# Fitting a minibinder to the strand edge of a PqqD family protein

An exposed β-strand edge poses two chemical problems at once. Its backbone needs hydrogen-bond partners in the proper register, while the side chains around it, a mix of aromatic, aliphatic and charged groups, need neighbours of matching shape and polarity. The target here, a PqqD family protein from Cyanophyceae, presented such a site to a 79-residue minibinder.

Target sequence: MLNSSHIKPQILPDHAVALVPHILMQDVADETALLNLQTEKYFSQNAIATEMLSVLTESDSIAAAYDLLLERYEVTPERLKQDLLSFIEQLLKAELIELQMRT

Starting binder: DDGIREIDLRGNVRILRLVVEEAIRDLEAKPELSEREKEILADLKEALRILRELEKNGEVISEENRKFFMSIFRARANR

Co-folded model of the target and the binder:
Amino acid sequence: MLNSSHIKPQILPDHAVALVPHILMQDVADETALLNLQTEKYFSQNAIATEMLSVLTESDSIAAAYDLLLERYEVTPERLKQDLLSFIEQLLKAELIELQMRT
Amino acid sequence: DDGIREIDLRGNVRILRLVVEEAIRDLEAKPELSEREKEILADLKEALRILRELEKNGEVISEENRKFFMSIFRARANR
């Protein structure tokens, strides 16, 4: 029930990640440009961030994306978890993604 | 580094040109365009011309041009 003075969004492993509507993306050299047409703001991502976003949006859940990224990179599970959650938080703050329940 | 950074449009003519080129390719790939889509395509081609000239001359995007580009992108999003 609602029993808190503050409501904070939570990032859960079963969430799916989707780009918000009206994002334009374009690769520029080894980075990706993103334009949010609702906020009229431009962003860039390096190659690693671009792959993380692609894996997040193509996976059934954050947990699935995490497992796939863990296989691809030589990184500890704890470090990847921290980096992935931090990245998702950045994307939410930039208003580039939304979280959805997994189908 | 691993994150995402906001880009200052004043100095990023090349990035905006590439975004406009992709938008033109998307519209031109459609077998038929509505009258509104034809108008958006024409505006995108004018934006591309402006962006190419700015890039060639090493110039920045003026406030007037920035407003023009954004109006096009908003019109495309609402089609």

All structures and outcomes were computed, and none was measured in an experiment. Each design was built from the running best, and its changes were kept only if it came out ahead.

## Design 1: I15F

Ile15, in the binder's first helix, rested against target Val28. With phenylalanine there, the design scored far above the start and became the running best. The ring lay against target Ala33 and Tyr42, where a broad aromatic face probably fitted better than a branched chain.

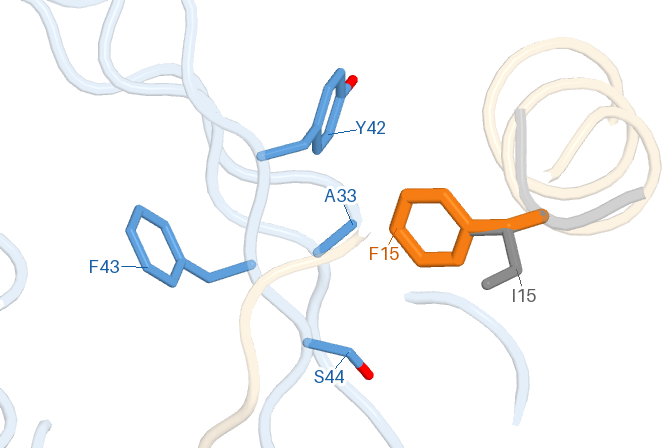
I15F near target Ala33 and Tyr42, with the old binder laid onto the new pose: old side chain gray, new one orange, target residues blue. Each close-up shows one of several predicted models, with close polar atoms joined by dashes; the discussion ignores those that don't recur across predictions.

## Design 2: R5K + L16A + E22L + R66E

Binder Arg5 paired its backbone with target Ser44, Leu16 touched target Tyr42, Glu22 met target Gln26 and Val28, and Arg66 formed a salt bridge with target Glu40. The modelled interaction got far weaker. Lys5 kept the pairing and Leu22 the packing, but Ala16 and Glu66 lost steady contact. Uncovering the tyrosine and reversing a charge near an acid were both plausible costs.

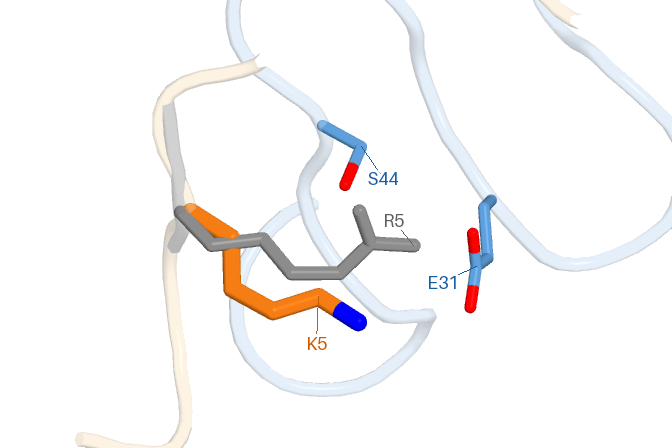
R5K beside target Glu31 and Ser44.

## Design 3: R5E + R74K

Arg5, on the binder's strand, lay along target Ser44. Arg74, in its third helix, touched target Leu37, hydrogen-bonded to that residue's backbone and formed a salt bridge with target Glu40. This pair came out behind in the prediction. Glu5 preserved the strand pairing, while Lys74 held only the salt bridge.

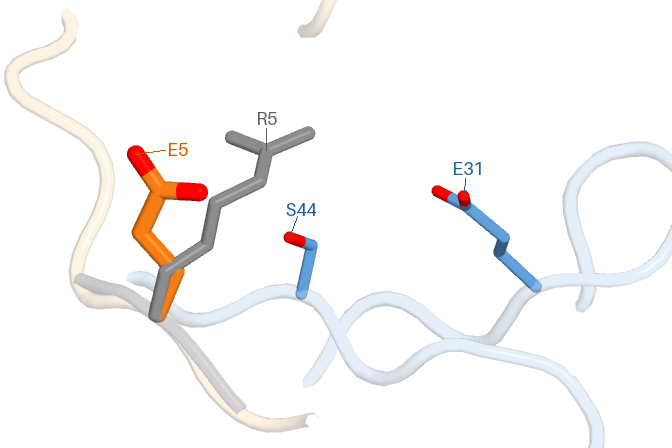
R5E with target Glu31 and Ser44.

## Design 4: R5E

Binder Arg5, the partner of target Ser44, now changed alone. The design scored about level with the running best and was not kept. The backbone hydrogen bond survived the charge reversal. That pointed to R74K as the previous design's liability, perhaps because lysine lacks the broad guanidinium group that lets arginine engage several partners.

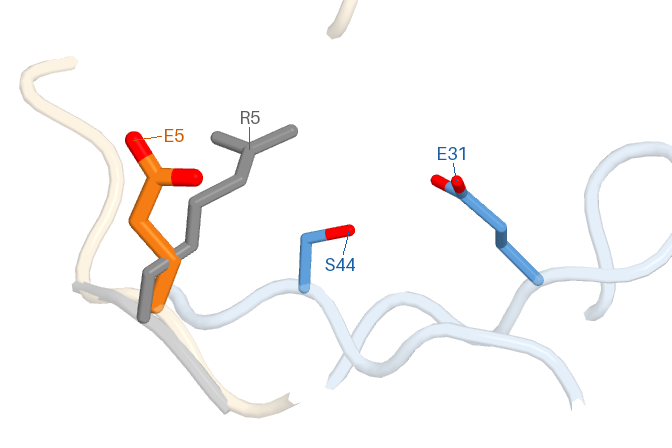
R5E next to target Glu31 and Ser44.

## Design 5: E6S

Glu6, next along the binder's strand, leaned on target Phe43. Serine scored below the running best. It still touched that ring, although binder Ile4 traded target Phe87 for Leu96. The shorter side chain may have supported the strand less well, but the contacts gave no clear explanation.

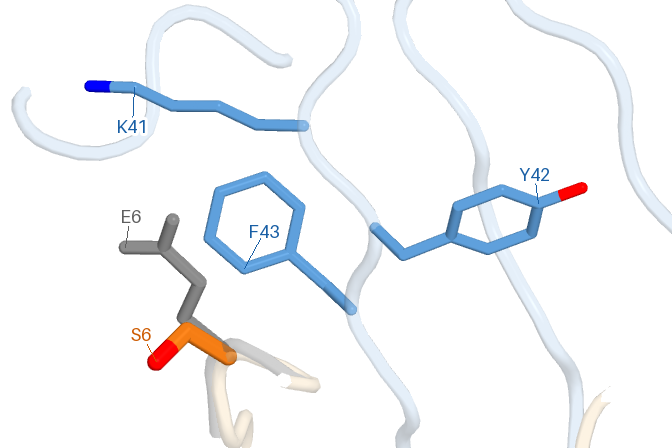
E6S beside target Lys41, Tyr42 and Phe43.

## Design 6: R74E

Binder Arg74, which engaged target Leu37 and Glu40, took the opposite charge. The modelled interaction weakened. Glu74 only grazed the leucine and lost both the hydrogen bond and the salt bridge. A carboxylate cannot donate to a backbone carbonyl, and the target's nearby acid probably repelled it.

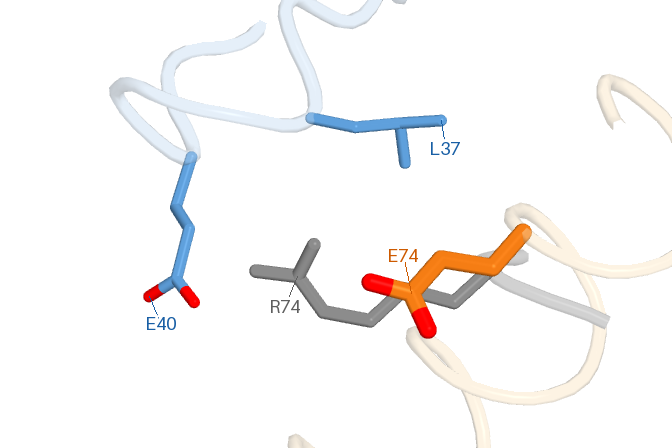
R74E with target Leu37 and Glu40.

## Design 7: I7L + R76E

Binder Ile7, just past the strand, paired its backbone with target Tyr42 and nestled against Tyr42, Phe43 and Ser44. Binder Arg76 touched target Leu24 and hydrogen-bonded to Gln26. The design fell far behind in the prediction. Leu7 kept the same partners, whereas Glu76 lost the hydrogen bond and most of its packing. Either that loss or leucine's different branching could have mattered.

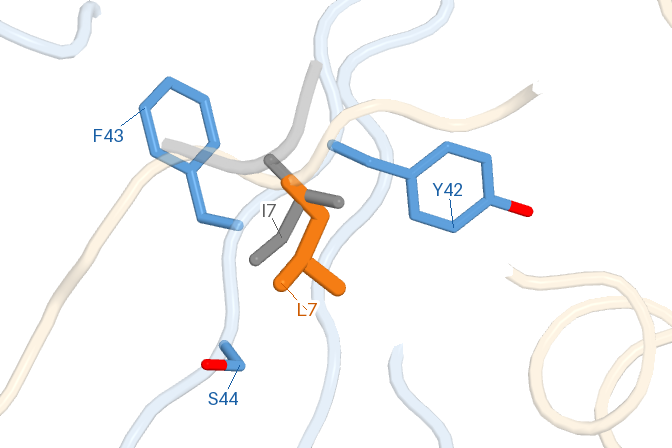
I7L against target Tyr42, Phe43 and Ser44.

## Design 8: F73Y

Phe73, in the binder's third helix, sat among target Leu24, Leu35 and Tyr42. With a hydroxyl added, the design scored below the running best. The ring kept its neighbours, but binder Gly3 lost a backbone hydrogen bond to target Asn46. Placing a polar group among leucines probably carried a desolvation cost.

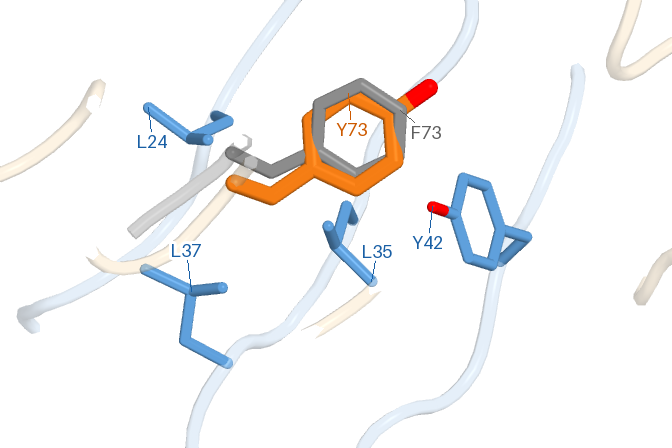
F73Y among target Leu24, Leu35, Leu37 and Tyr42.

## Design 9: R5G + F15I + E22N + R76E

Binder Arg5 paired with target Ser44, Phe15 covered target Ala33 and Tyr42, Glu22 met target Gln26 and Val28, and Arg76 reached target Leu24 and Gln26. The modelled interaction became far weaker, and the binder adopted a different pose. Gly5 lost the pairing, Glu76 lost steady contact, Ile15 moved to target Ser44, and Asn22 bonded to the backbone of target Asp27. A floppier strand and the missing ring may both have contributed.

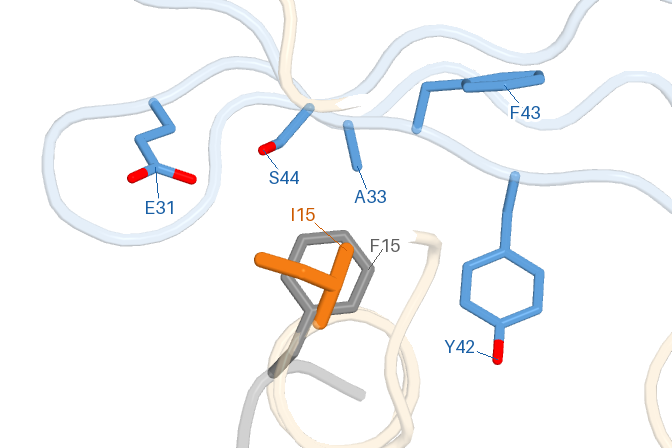
F15I with target Ala33, Tyr42 and Ser44.

## Design 10: F15H

Binder Phe15, lying on target Ala33 and Tyr42, became histidine. The prediction hardly moved, so phenylalanine stayed. His15 gave up the alanine but both touched and hydrogen-bonded to the tyrosine, suggesting that a polar ring could also serve here.

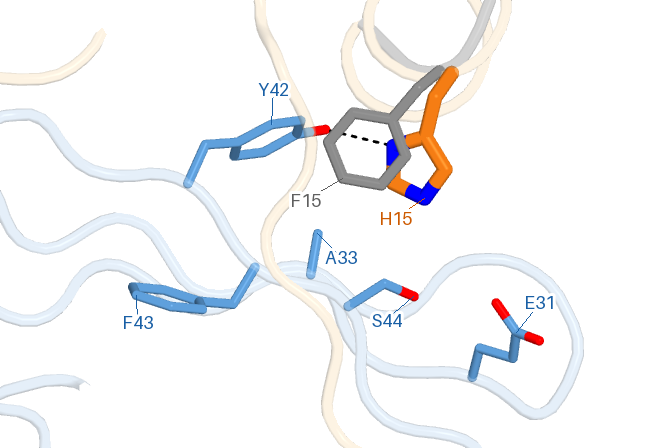
F15H near target Ala33 and Tyr42.

## Design 11: D1S + I4F

Binder Asp1 only brushed target Gln90, while Ile4 sat among target Phe43, Gln45, Phe87 and Gln90. The design came out ahead in the prediction, and both changes were carried forward. Ser1 made a backbone hydrogen bond to target Gln90, and Phe4 additionally reached target Leu91, Ala94 and Leu96. Better filling of this hydrophobic pocket was a likely reason, though neither change was tested alone.

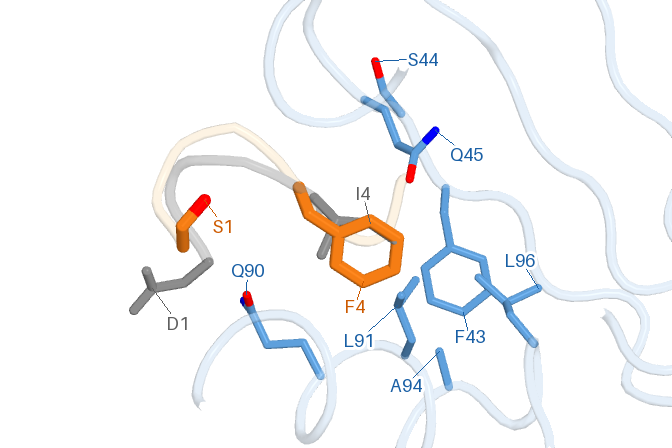
I4F + D1S with target Phe43, Gln90, Leu91, Ala94 and Leu96.

## Design 12: F4L + D26E + F73L + R76Y

Binder Phe4 filled that pocket, Phe73 touched target Leu24, Leu35 and Tyr42, and binder Asp26 and Arg76 hydrogen-bonded to target Gln26. The combination scored below the running best. Leu4 lost target Phe87 and Ala94, Leu73 lost target Tyr42, and both hydrogen bonds disappeared, though Tyr76 settled on target Leu24. The cost may have been shared between reduced packing and lost polar contacts.

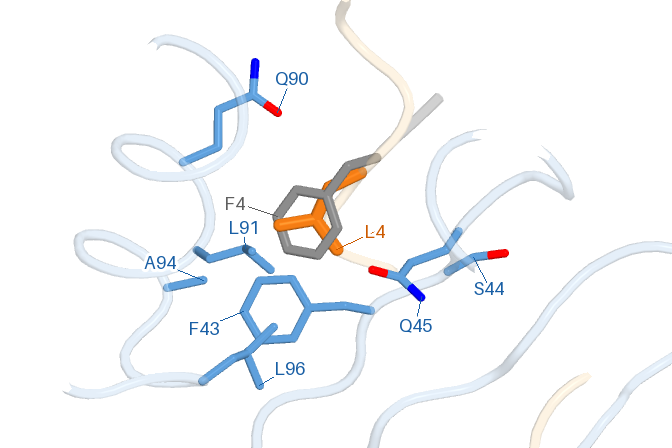
F4L among target Phe43, Gln90, Leu91 and Leu96.

## Design 13: E22S

Glu22, in the binder's first helix, lay across target Gln26 and Val28. Serine made the modelled interaction stronger and joined the running best. It gave up the valine but hydrogen-bonded to the backbone of target Asp27. A small, neutral donor probably suited this spot better than a long acid.

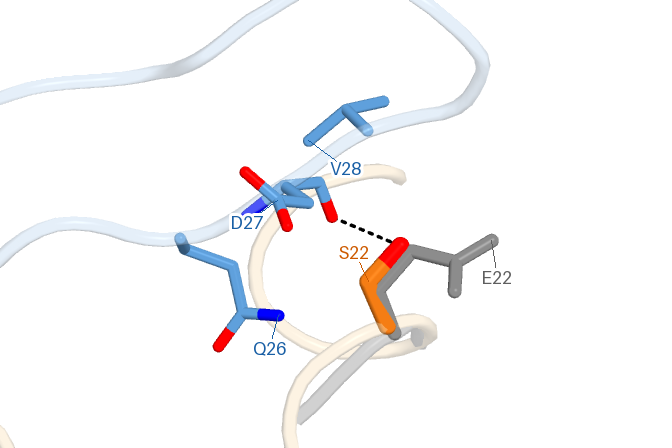
E22S beside target Gln26, Asp27 and Val28.

## Design 14: F15S + R66M

Binder Phe15 covered target Ala33 and Tyr42, and binder Arg66 paired its charge with target Glu40. Replacing both left the design behind in the prediction. Ser15 scarcely reached the tyrosine, and Met66 had no steady partner. Binder Met70 and Phe73 also lost that tyrosine, suggesting a wider loosening that could not be assigned to either change.

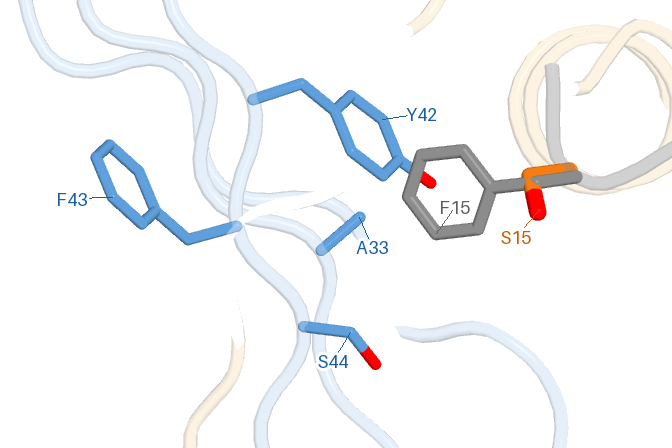
F15S near target Ala33 and Tyr42.

## Design 15: D2V + G3A + A23I + R76F

In the binder, Asp2 had no steady contact, Gly3 paired its backbone with target Asn46, Ala23 skimmed target Gln26, and Arg76 hydrogen-bonded to the same glutamine. The design scored above the running best and replaced it.

Val2 reached target Ala49, Met52 and Phe87, while Ala3 added packing and hydrogen bonding with target Asn46. Ile23 leaned on target Gln26, and Phe76 on target Leu24. Burying more nonpolar surface plausibly helped, but the credit belonged to the group.

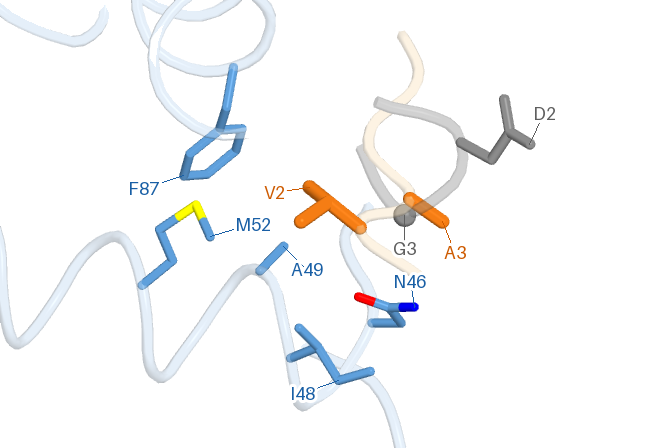
G3A + D2V with target Asn46, Ala49, Met52 and Phe87.

## Design 16: L9D + V19F

Leu9, in a binder loop, touched target Tyr42, while Val19 in the first helix hardly reached target Gln26, Val28 and Ala33. The modelled interaction strengthened, and both changes were kept. Asp9 still touched the tyrosine, and Phe19 spread across target Leu24, Gln26, Val28, Ala33, Leu35 and Tyr42. The ring appeared to fill a gap, though contacts alone could not show which change helped.

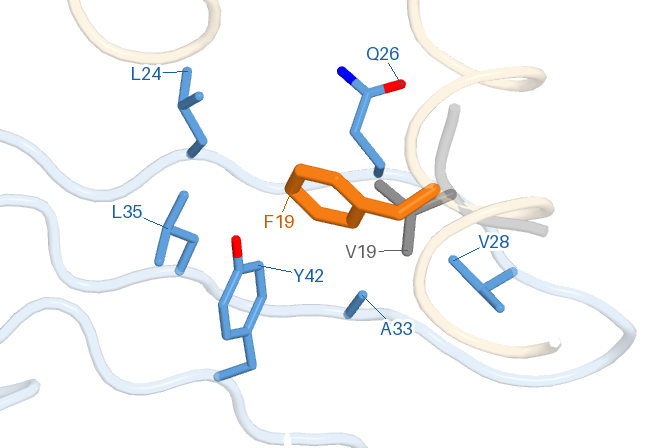
V19F among target Leu24, Gln26, Val28, Ala33, Leu35 and Tyr42.

## Design 17: F76Y

Phe76, in the binder's third helix, rested on target Leu24. Tyrosine scored about the same and was not adopted. It kept that contact, with its hydroxyl presumably free to face water.

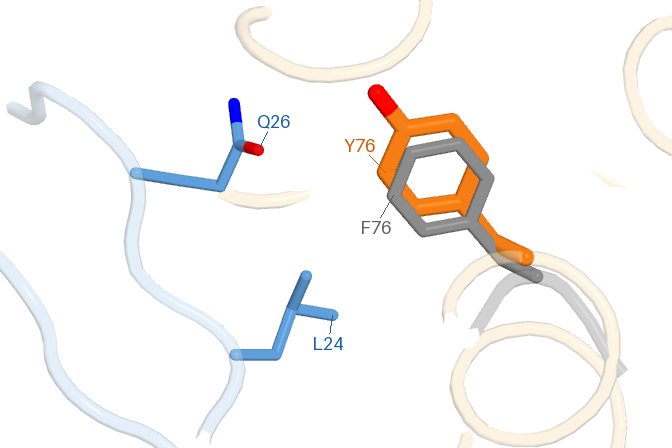
F76Y beside target Leu24 and Gln26.

## Design 18: F19V

Binder Phe19, spanning the target patch that included Leu24, Leu35 and Tyr42, returned to valine. The design came out roughly even in the prediction, and the running best kept Phe19. Val19 made only glancing contacts, so the ring's extensive packing apparently added little. L9D may therefore have mattered in design 16, for reasons its contacts did not reveal.

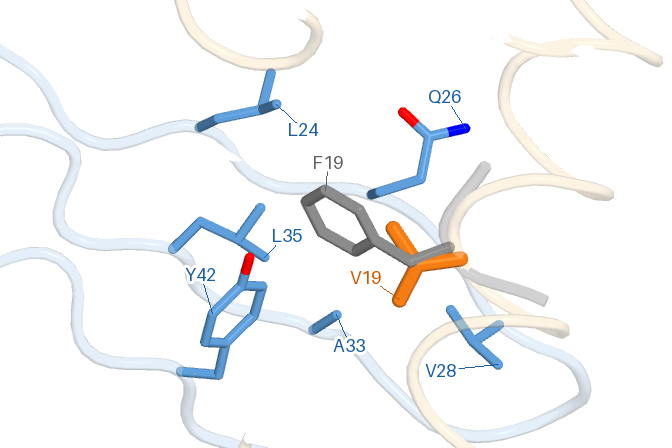
F19V with target Leu24, Gln26, Val28, Ala33, Leu35 and Tyr42.

## Design 19: M70N

Met70, in the binder's third helix, lay against target Leu35, Glu40 and Tyr42. Asparagine left the modelled interaction about unchanged and was not kept. Asn70 lost the leucine, stayed against the glutamate and hydrogen-bonded to the tyrosine, possibly an even trade of packing for polar contact.

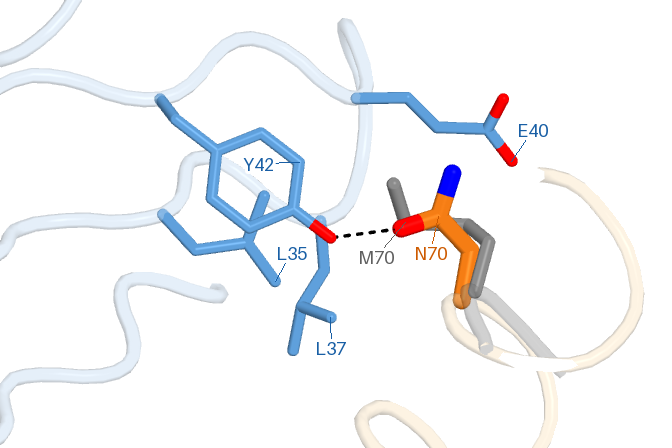
M70N near target Leu35, Glu40 and Tyr42.

## The resulting binder

Design 16 was the best overall. It scored far above the start, with a confidently predicted interface, and carried D1S + D2V + G3A + I4F + L9D + I15F + V19F + E22S + A23I + R76F.

Final binder: SVAFREIDDRGNVRFLRLFVESIIRDLEAKPELSEREKEILADLKEALRILRELEKNGEVISEENRKFFMSIFRAFANR

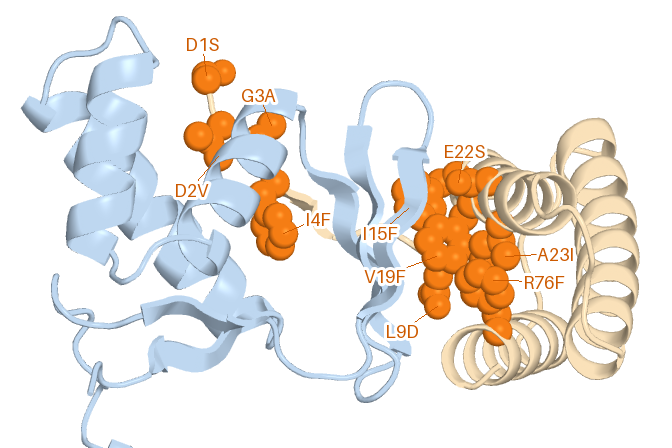
The whole final complex, with the target pale blue, the binder pale orange and side chains that differ from the start as orange spheres.

## What this target wants from a binder

The predictions favored a binder whose backbone at positions 3, 5 and 7 paired with target Asn46, Ser44 and Tyr42. The clearest side-chain preference was a ring at binder position 15, phenylalanine or histidine, against target Tyr42. Also favored were binder Ser22 bonding to the target backbone, Arg74 engaging target Leu37 and Glu40, and glutamate over serine at binder position 6.

Support for binder Phe4 and Val2 against the target's helices, and for Ile23 and a ring at 76, came from grouped changes and was less certain. So was the case for Asp9 and for keeping Ile7, Leu16 and Arg66. Binder positions 5, 19 and 70 tolerated the single replacements tried, even when contacts disappeared.

The predictions disfavored a hydroxyl on binder Phe73 and glutamate or, apparently, lysine at 74. Combinations that removed the ring at 15, put leucine at 4 and 73, or placed glutamate at 66 or 76 also fell behind.